User: The target is a transcriptional regulator from Enterocloster.

Target sequence: MSEIKRLSVTELKVMYFIWESSKGLDSETIYEYFQQEYAVTTISTILFRIMKKGYLSKVRRGRHKVFLPLVSKEEYCRAIEEQDLKSTYNKIEGLVANFCGKEGLSEEQGEILKKMLREIKDD

Starting binder sequence: QDEDDEEKDEDRKERKRELRQILSELEDVQEELKELIEEYQPERKKRKKEKGEEDDEEDKRPRRILAKLRLLDIFVALAIDFLIDELNDLPSQ

Advisor: All structures and binding effects discussed here are predicted by computation rather than measured in a laboratory.

User: The first trial is Tyr40Phe + Leu69Ile. Binder Tyr40 lies against target Glu81 and hydrogen-bonds to target Asp84, while binder Leu69 touches target Leu85. Would this variant bind less well than the starting design?

Advisor: Yes, it is predicted to bind far less well, with no reliable placement on the target. Phenylalanine lacks tyrosine's hydrogen-bonding hydroxyl, and isoleucine branches closer to the backbone, so either could be responsible. The starting design remains the current lead.

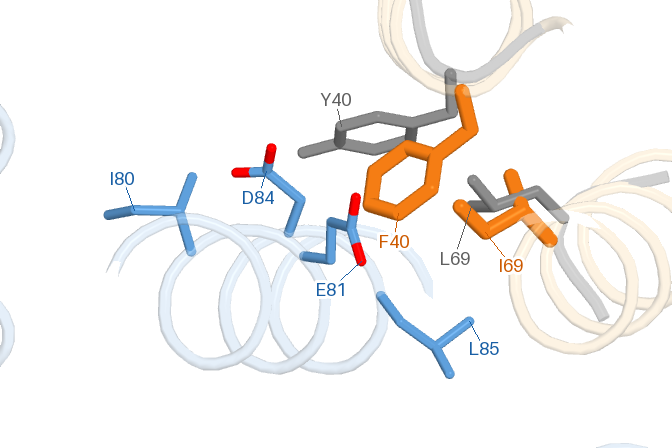
Tyr40Phe + Leu69Ile overlaid on the earlier pose near target Glu81, Asp84 and Leu85, with old side chains gray, new ones orange and target residues blue. Only one of the repeated predictions is pictured each time, with dashes for its possible hydrogen bonds; some don't hold up in repeat predictions, and the text doesn't count them.

User: In Ile22Phe + Arg61Ala, Ile22 touches target Asn98 and Phe99, and Arg61 sits near target Arg78 and pairs with target Glu82. Does binding get worse or better?

Advisor: Most likely neither, so the current lead stays. Phe22 meets target Leu95 and Phe99, while Ala61 makes no lasting contact. Removing arginine's salt bridge may be offset by removing its repulsion from target Arg78.

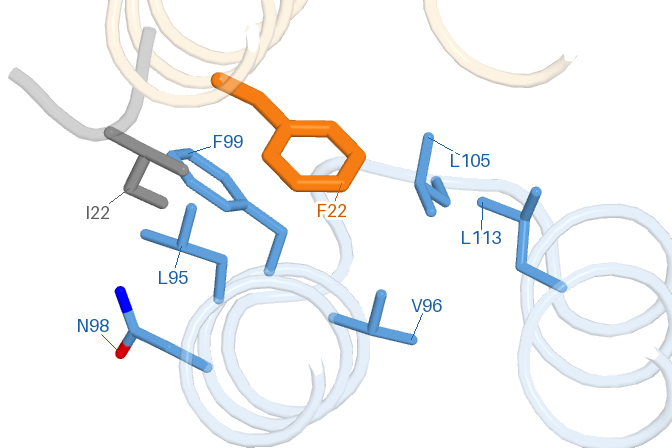
Ile22Phe beside target Leu95, Asn98 and Phe99.

User: Leu26 rests on target Leu95, and Leu36 on target Asp84. Claim: Leu26Arg + Leu36Phe and the current lead bind about equally. True or false?

Advisor: False; predicted binding is far worse, and no dependable complex emerges. Arginine probably brings a charge into hydrophobic packing, though the bulky Phe36 could also interfere. Both are dropped.

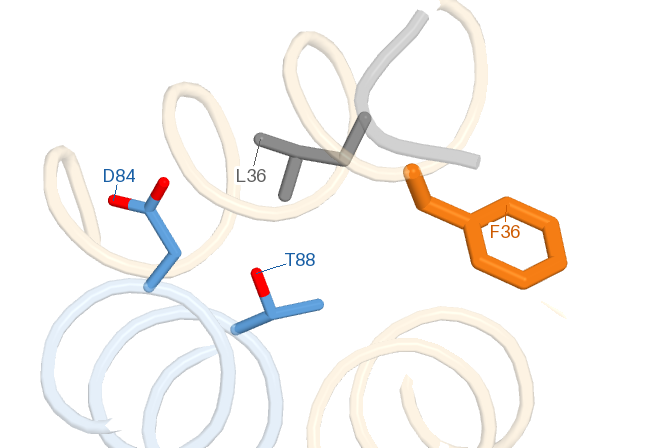
Leu36Phe overlaid on the earlier pose near target Asp84 and Thr88.

User: Pro62 grazes target Glu81, and Phe82 contacts target Phe99, Gln109 and Leu113. If Pro62Leu + Phe82Met were the only difference from the current lead, would binding remain the same?

Advisor: No, it is predicted to increase, and this variant becomes the current lead. Leu62 still only grazes target Glu81, while Met82 meets target Leu105, Gln109 and Leu113. Salt bridges appear from binder Glu18 to target Lys102 and binder Glu58 to target Arg78. Replacing proline may steady the second helix, and flexible methionine may fit better, but the effects cannot be separated.

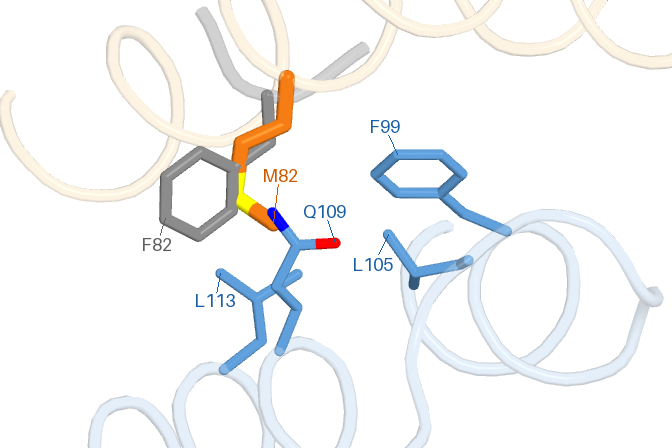
Phe82Met among target Phe99, Leu105, Gln109 and Leu113.

User: Neither Glu39 nor the loop residue Glu50 has a lasting target contact. Should I prioritize Glu39Tyr + Glu50Ile when choosing binders to make?

Advisor: There is no particular reason to; predicted binding is about unchanged, and the current lead stays. Tyr39 brushes target Arg6 and Ile50 brushes target Lys73, probably too lightly to help.

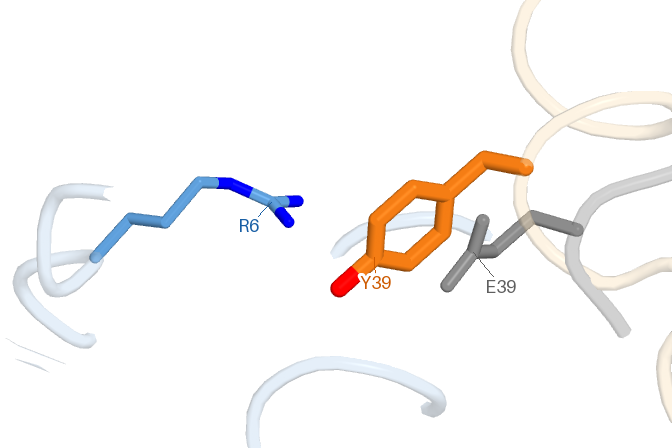
Glu39Tyr near target Arg6.

User: Next is Val76Ile + Met82Arg + Leu83Tyr + Glu86Asp. Val76 touches target Ile92, Met82 the patch around target Leu105, Leu83 target Phe99, and Glu86 target Gly104. Is this an improvement over the current lead?

Advisor: No, it is a large predicted step backward, with no trustworthy binding pose, and is set aside. Arg82 would put a charge among target leucines, a plausible cause, although the other mutations could contribute.

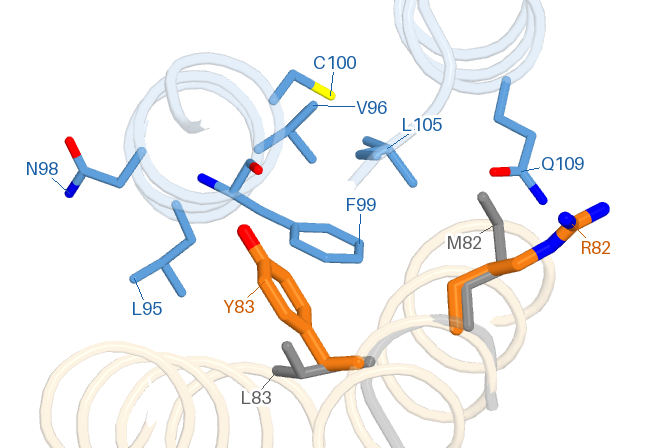
Met82Arg + Leu83Tyr overlaid on the earlier pose near target Val96, Phe99 and Leu105.

User: Leu33 touches target Thr88, and Phe75 nestles among target Ile92, Val96, Leu113, Met116 and Leu117. Would Leu33Arg + Phe75Glu bind less well than the current lead?

Advisor: Yes, far less well in the prediction, which finds no convincing arrangement. Burying glutamate among hydrophobic side chains is likely costly, and Arg33 adds another charge at the interface. Neither is kept.

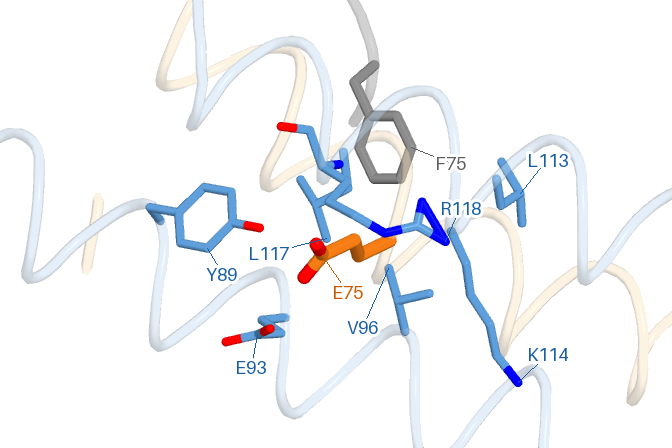
Phe75Glu overlaid on the earlier pose near target Val96, Leu113 and Leu117.

User: Glu18 forms a salt bridge with target Lys102, and Glu25 lies against target Leu95. Does binding get worse or better with Glu18Met + Glu25Leu?

Advisor: Much worse, most likely, and the model cannot place this rejected variant reliably. Methionine cannot keep the salt bridge, and both positions may be exposed enough to prefer polar side chains.

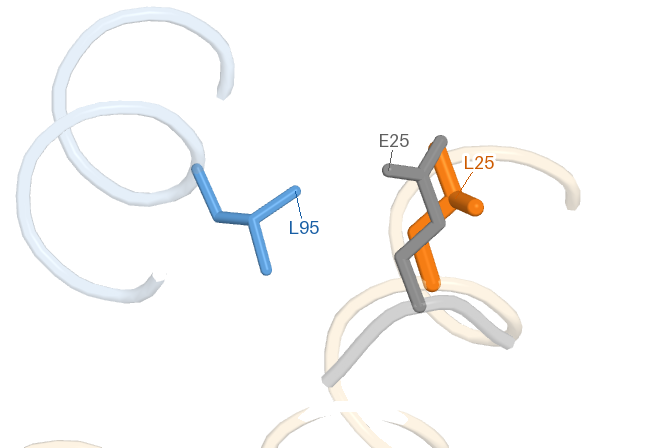
Glu25Leu overlaid on the earlier pose beside target Leu95.

User: Leu62 grazes target Glu81, and Ala79 grazes target Phe99. Claim: Leu62Asn + Ala79Ser and the current lead bind about equally. True or false?

Advisor: False; the variant is predicted to bind far worse and is dropped. Asn62 still grazes target Glu81, while Ser79 brushes target Val96, Phe99 and Leu113. Binder Glu58 loses its salt bridge, and binder Leu72 loses target Tyr89. Both new residues favor helices less, and serine's hydroxyl faces hydrophobic neighbors, which may explain more than these modest contact changes do.

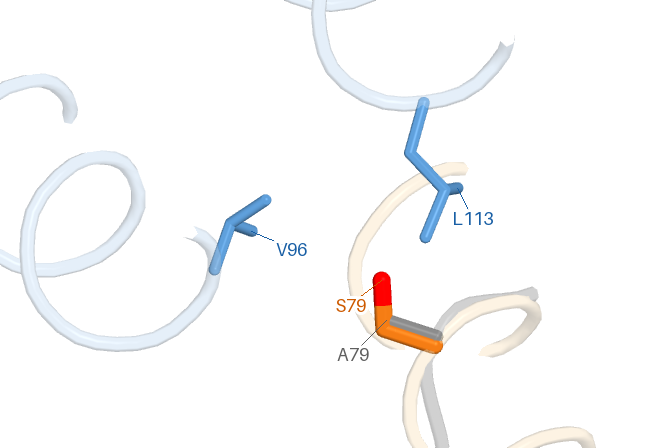
Ala79Ser beside target Val96 and Leu113.

User: Leu33 touches target Thr88, and Leu72 touches target Tyr89, Ile92 and Ile120; Glu39 and Lys46 have no lasting contact. If Leu33Ile + Glu39Tyr + Lys46Ile + Leu72Tyr were the only difference from the current lead, would binding remain the same?

Advisor: No, it is predicted to increase, making this the current lead. Tyr72 keeps leucine's partners and also reaches target Thr88 and Leu117. Ile33 stays on target Thr88, Tyr39 brushes target Arg6 and Leu12, and Ile46 stays clear. The larger ring at position 72 may fill the interface better, but the gain belongs to the whole set.

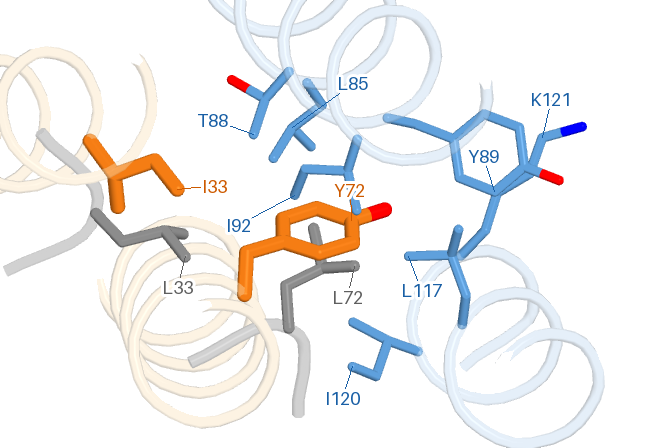
Leu72Tyr + Leu33Ile near target Thr88, Tyr89, Ile92, Leu117 and Ile120.

User: Leu26 still touches target Leu95, and Leu36 target Asp84. Should I prioritize Leu26Phe + Leu36Lys?

Advisor: Not particularly; predicted binding is about the same, so the current lead stays. Phe26 spreads across target Leu95, Val96 and Phe99, and Lys36 stays against target Asp84 while hydrogen-bonding to target Ser87 and Thr88. Given the earlier Leu26Arg + Leu36Phe result, position 26 seems to need hydrophobicity while 36 accepts a polar tip. Extra contacts alone do not ensure a gain.

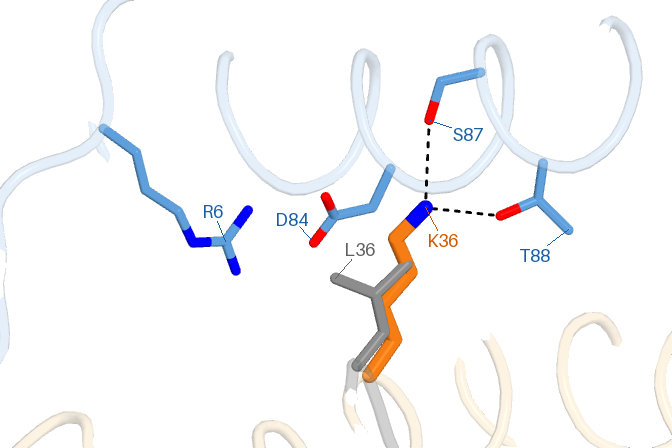
Leu36Lys near target Asp84, Ser87 and Thr88.

User: Now comes Glu25Asp + Arg47Lys + Glu53Tyr + Leu71Ala. Glu25 touches target Leu95, Arg47 sits near the like-charged target Lys73, Glu53 has no lasting contact, and Leu71 touches target Ile120. Is this an improvement over the current lead?

Advisor: No, it is predicted to be on par and is not adopted. Asp25 and Ala71 keep their partners, while Lys47 and Tyr53 make no lasting contact. Position 71 apparently needs little bulk.

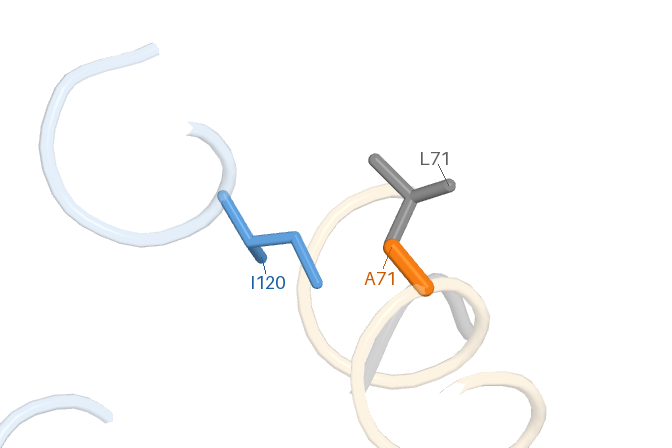
Leu71Ala beside target Ile120.

User: Glu25 lies on target Leu95, and Lys51 sits in the loop without a steady partner. Would Glu25Gln + Lys51Ser bind less well than the current lead?

Advisor: No, about as well by prediction, so the current lead stands. Gln25 keeps the contact and Ser51 stays clear. Position 25 evidently needs no negative charge, though polarity may matter.

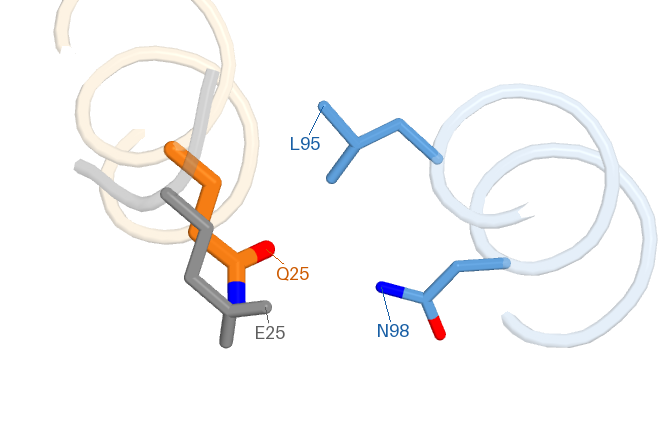
Glu25Gln near target Leu95 and Asn98.

User: Arg15 hydrogen-bonds to the backbone of target Glu103, and Phe75 spans the target's hydrophobic patch from Ile92 to Ile120. Does binding get worse or better with Arg15Gln + Phe75Leu?

Advisor: Most likely neither, and the current lead is unchanged. Gln15 bonds to the backbone of target Lys102 instead. Leu75 keeps target Leu113, Met116 and Leu117 but loses target Ile92, Val96 and Ile120. Considering the earlier glutamate variant, hydrophobicity seems more important here than a ring.

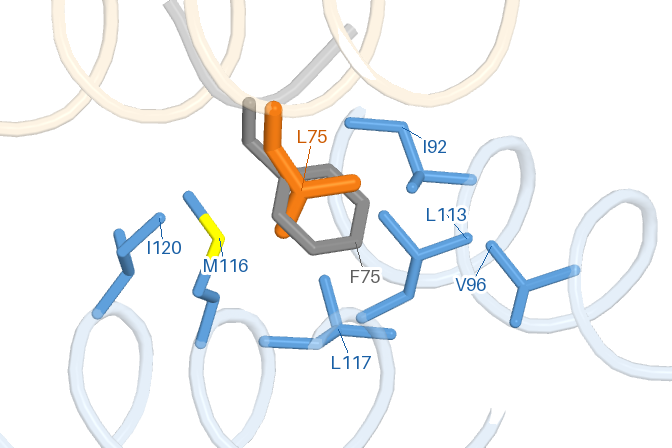
Phe75Leu among target Ile92, Val96, Leu113, Met116, Leu117 and Ile120.

User: Arg47 lies near target Lys73, and Val76 touches target Ile92. Claim: Arg47Trp + Val76Pro and the current lead bind about equally. True or false?

Advisor: False; predicted binding is far worse, so both are discarded. Trp47 reaches target Leu12 and Tyr16, but Pro76 loses its contact, and binder Leu19 and Ile22 lose target Phe99 and Asn98, respectively. Proline probably distorts the second helix in the middle of the binding surface.

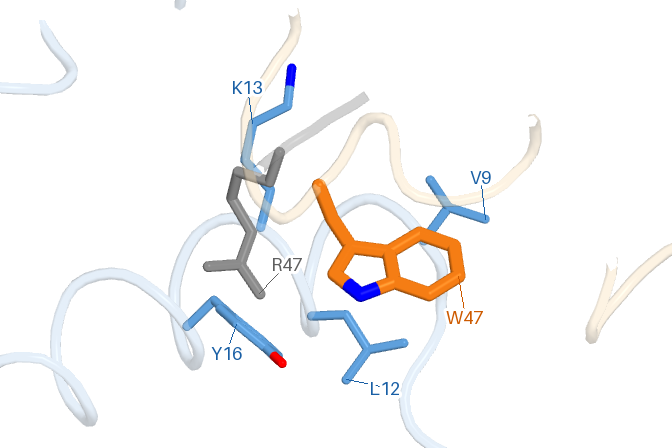
Arg47Trp near target Leu12 and Tyr16, with the old binder overlaid on the new pose.

User: Glu54 sits near the like-charged target Glu74, and Tyr72 contacts target Thr88, Tyr89, Ile92, Leu117 and Ile120. If Glu54Tyr + Tyr72Ser were the only difference from the current lead, would binding remain the same?

Advisor: No, it is predicted to decrease, and the current lead stays. Tyr54 makes no lasting contact, while Ser72 loses target Leu117 and only skims the rest. Serine probably leaves a gap that leucine or tyrosine can fill.

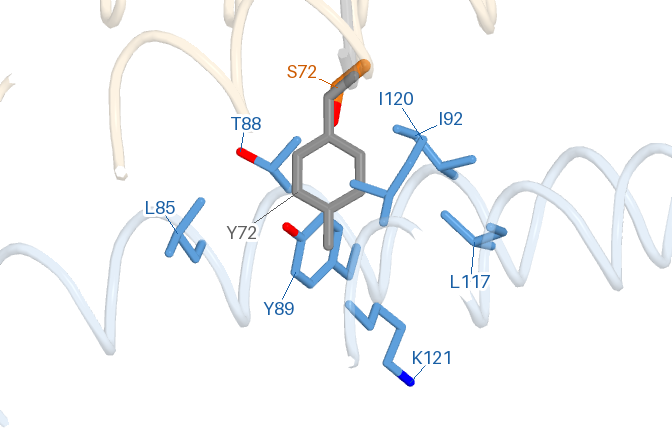
Tyr72Ser near target Thr88, Tyr89, Ile92, Leu117 and Ile120.

User: Which design is best overall?

Advisor: The one combining Pro62Leu + Phe82Met with Leu33Ile + Glu39Tyr + Lys46Ile + Leu72Tyr. It is predicted to bind far better than the start, with a confidently modelled interface.

Final binder sequence: QDEDDEEKDEDRKERKRELRQILSELEDVQEEIKELIEYYQPERKIRKKEKGEEDDEEDKRLRRILAKLRLYDIFVALAIDMLIDELNDLPSQ

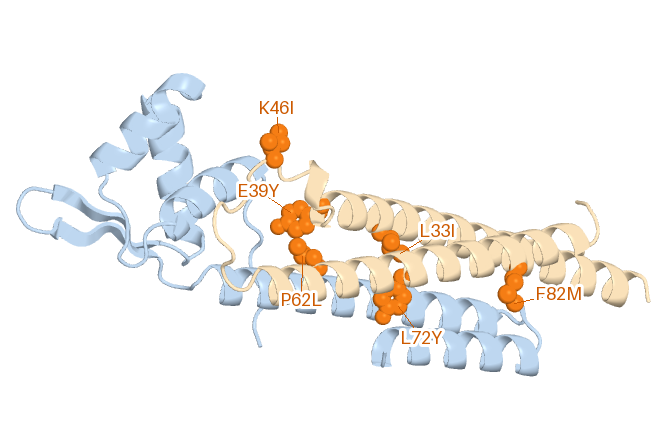
The whole final complex, with the target pale blue, the binder pale orange and side chains that differ from the start as orange spheres.

User: What does this target want from a binder?

Advisor: The predictions favor two intact helices covering the target's hydrophobic surface around Ile92, Leu95, Val96, Phe99, Leu113, Leu117 and Ile120. On the binder, that means a large side chain such as tyrosine at 72, phenylalanine or leucine at 26 and 75, and methionine at 82, supported by hydrophobic residues at 22, 33, 76 and 83 and by alanine at 79.

Around the edge, they favor keeping binder Tyr40 hydrogen-bonded to target Asp84, binder Glu18 near target Lys102, and a polar residue at binder position 25. Binder positions 15 and 71 and much of the loop appear tolerant.

They argue against charges at binder positions 26, 33, 75 and 82, a tiny residue at 72, and proline or other poor helix formers in the second helix. Since every trial combines mutations, these preferences for individual positions remain inferences.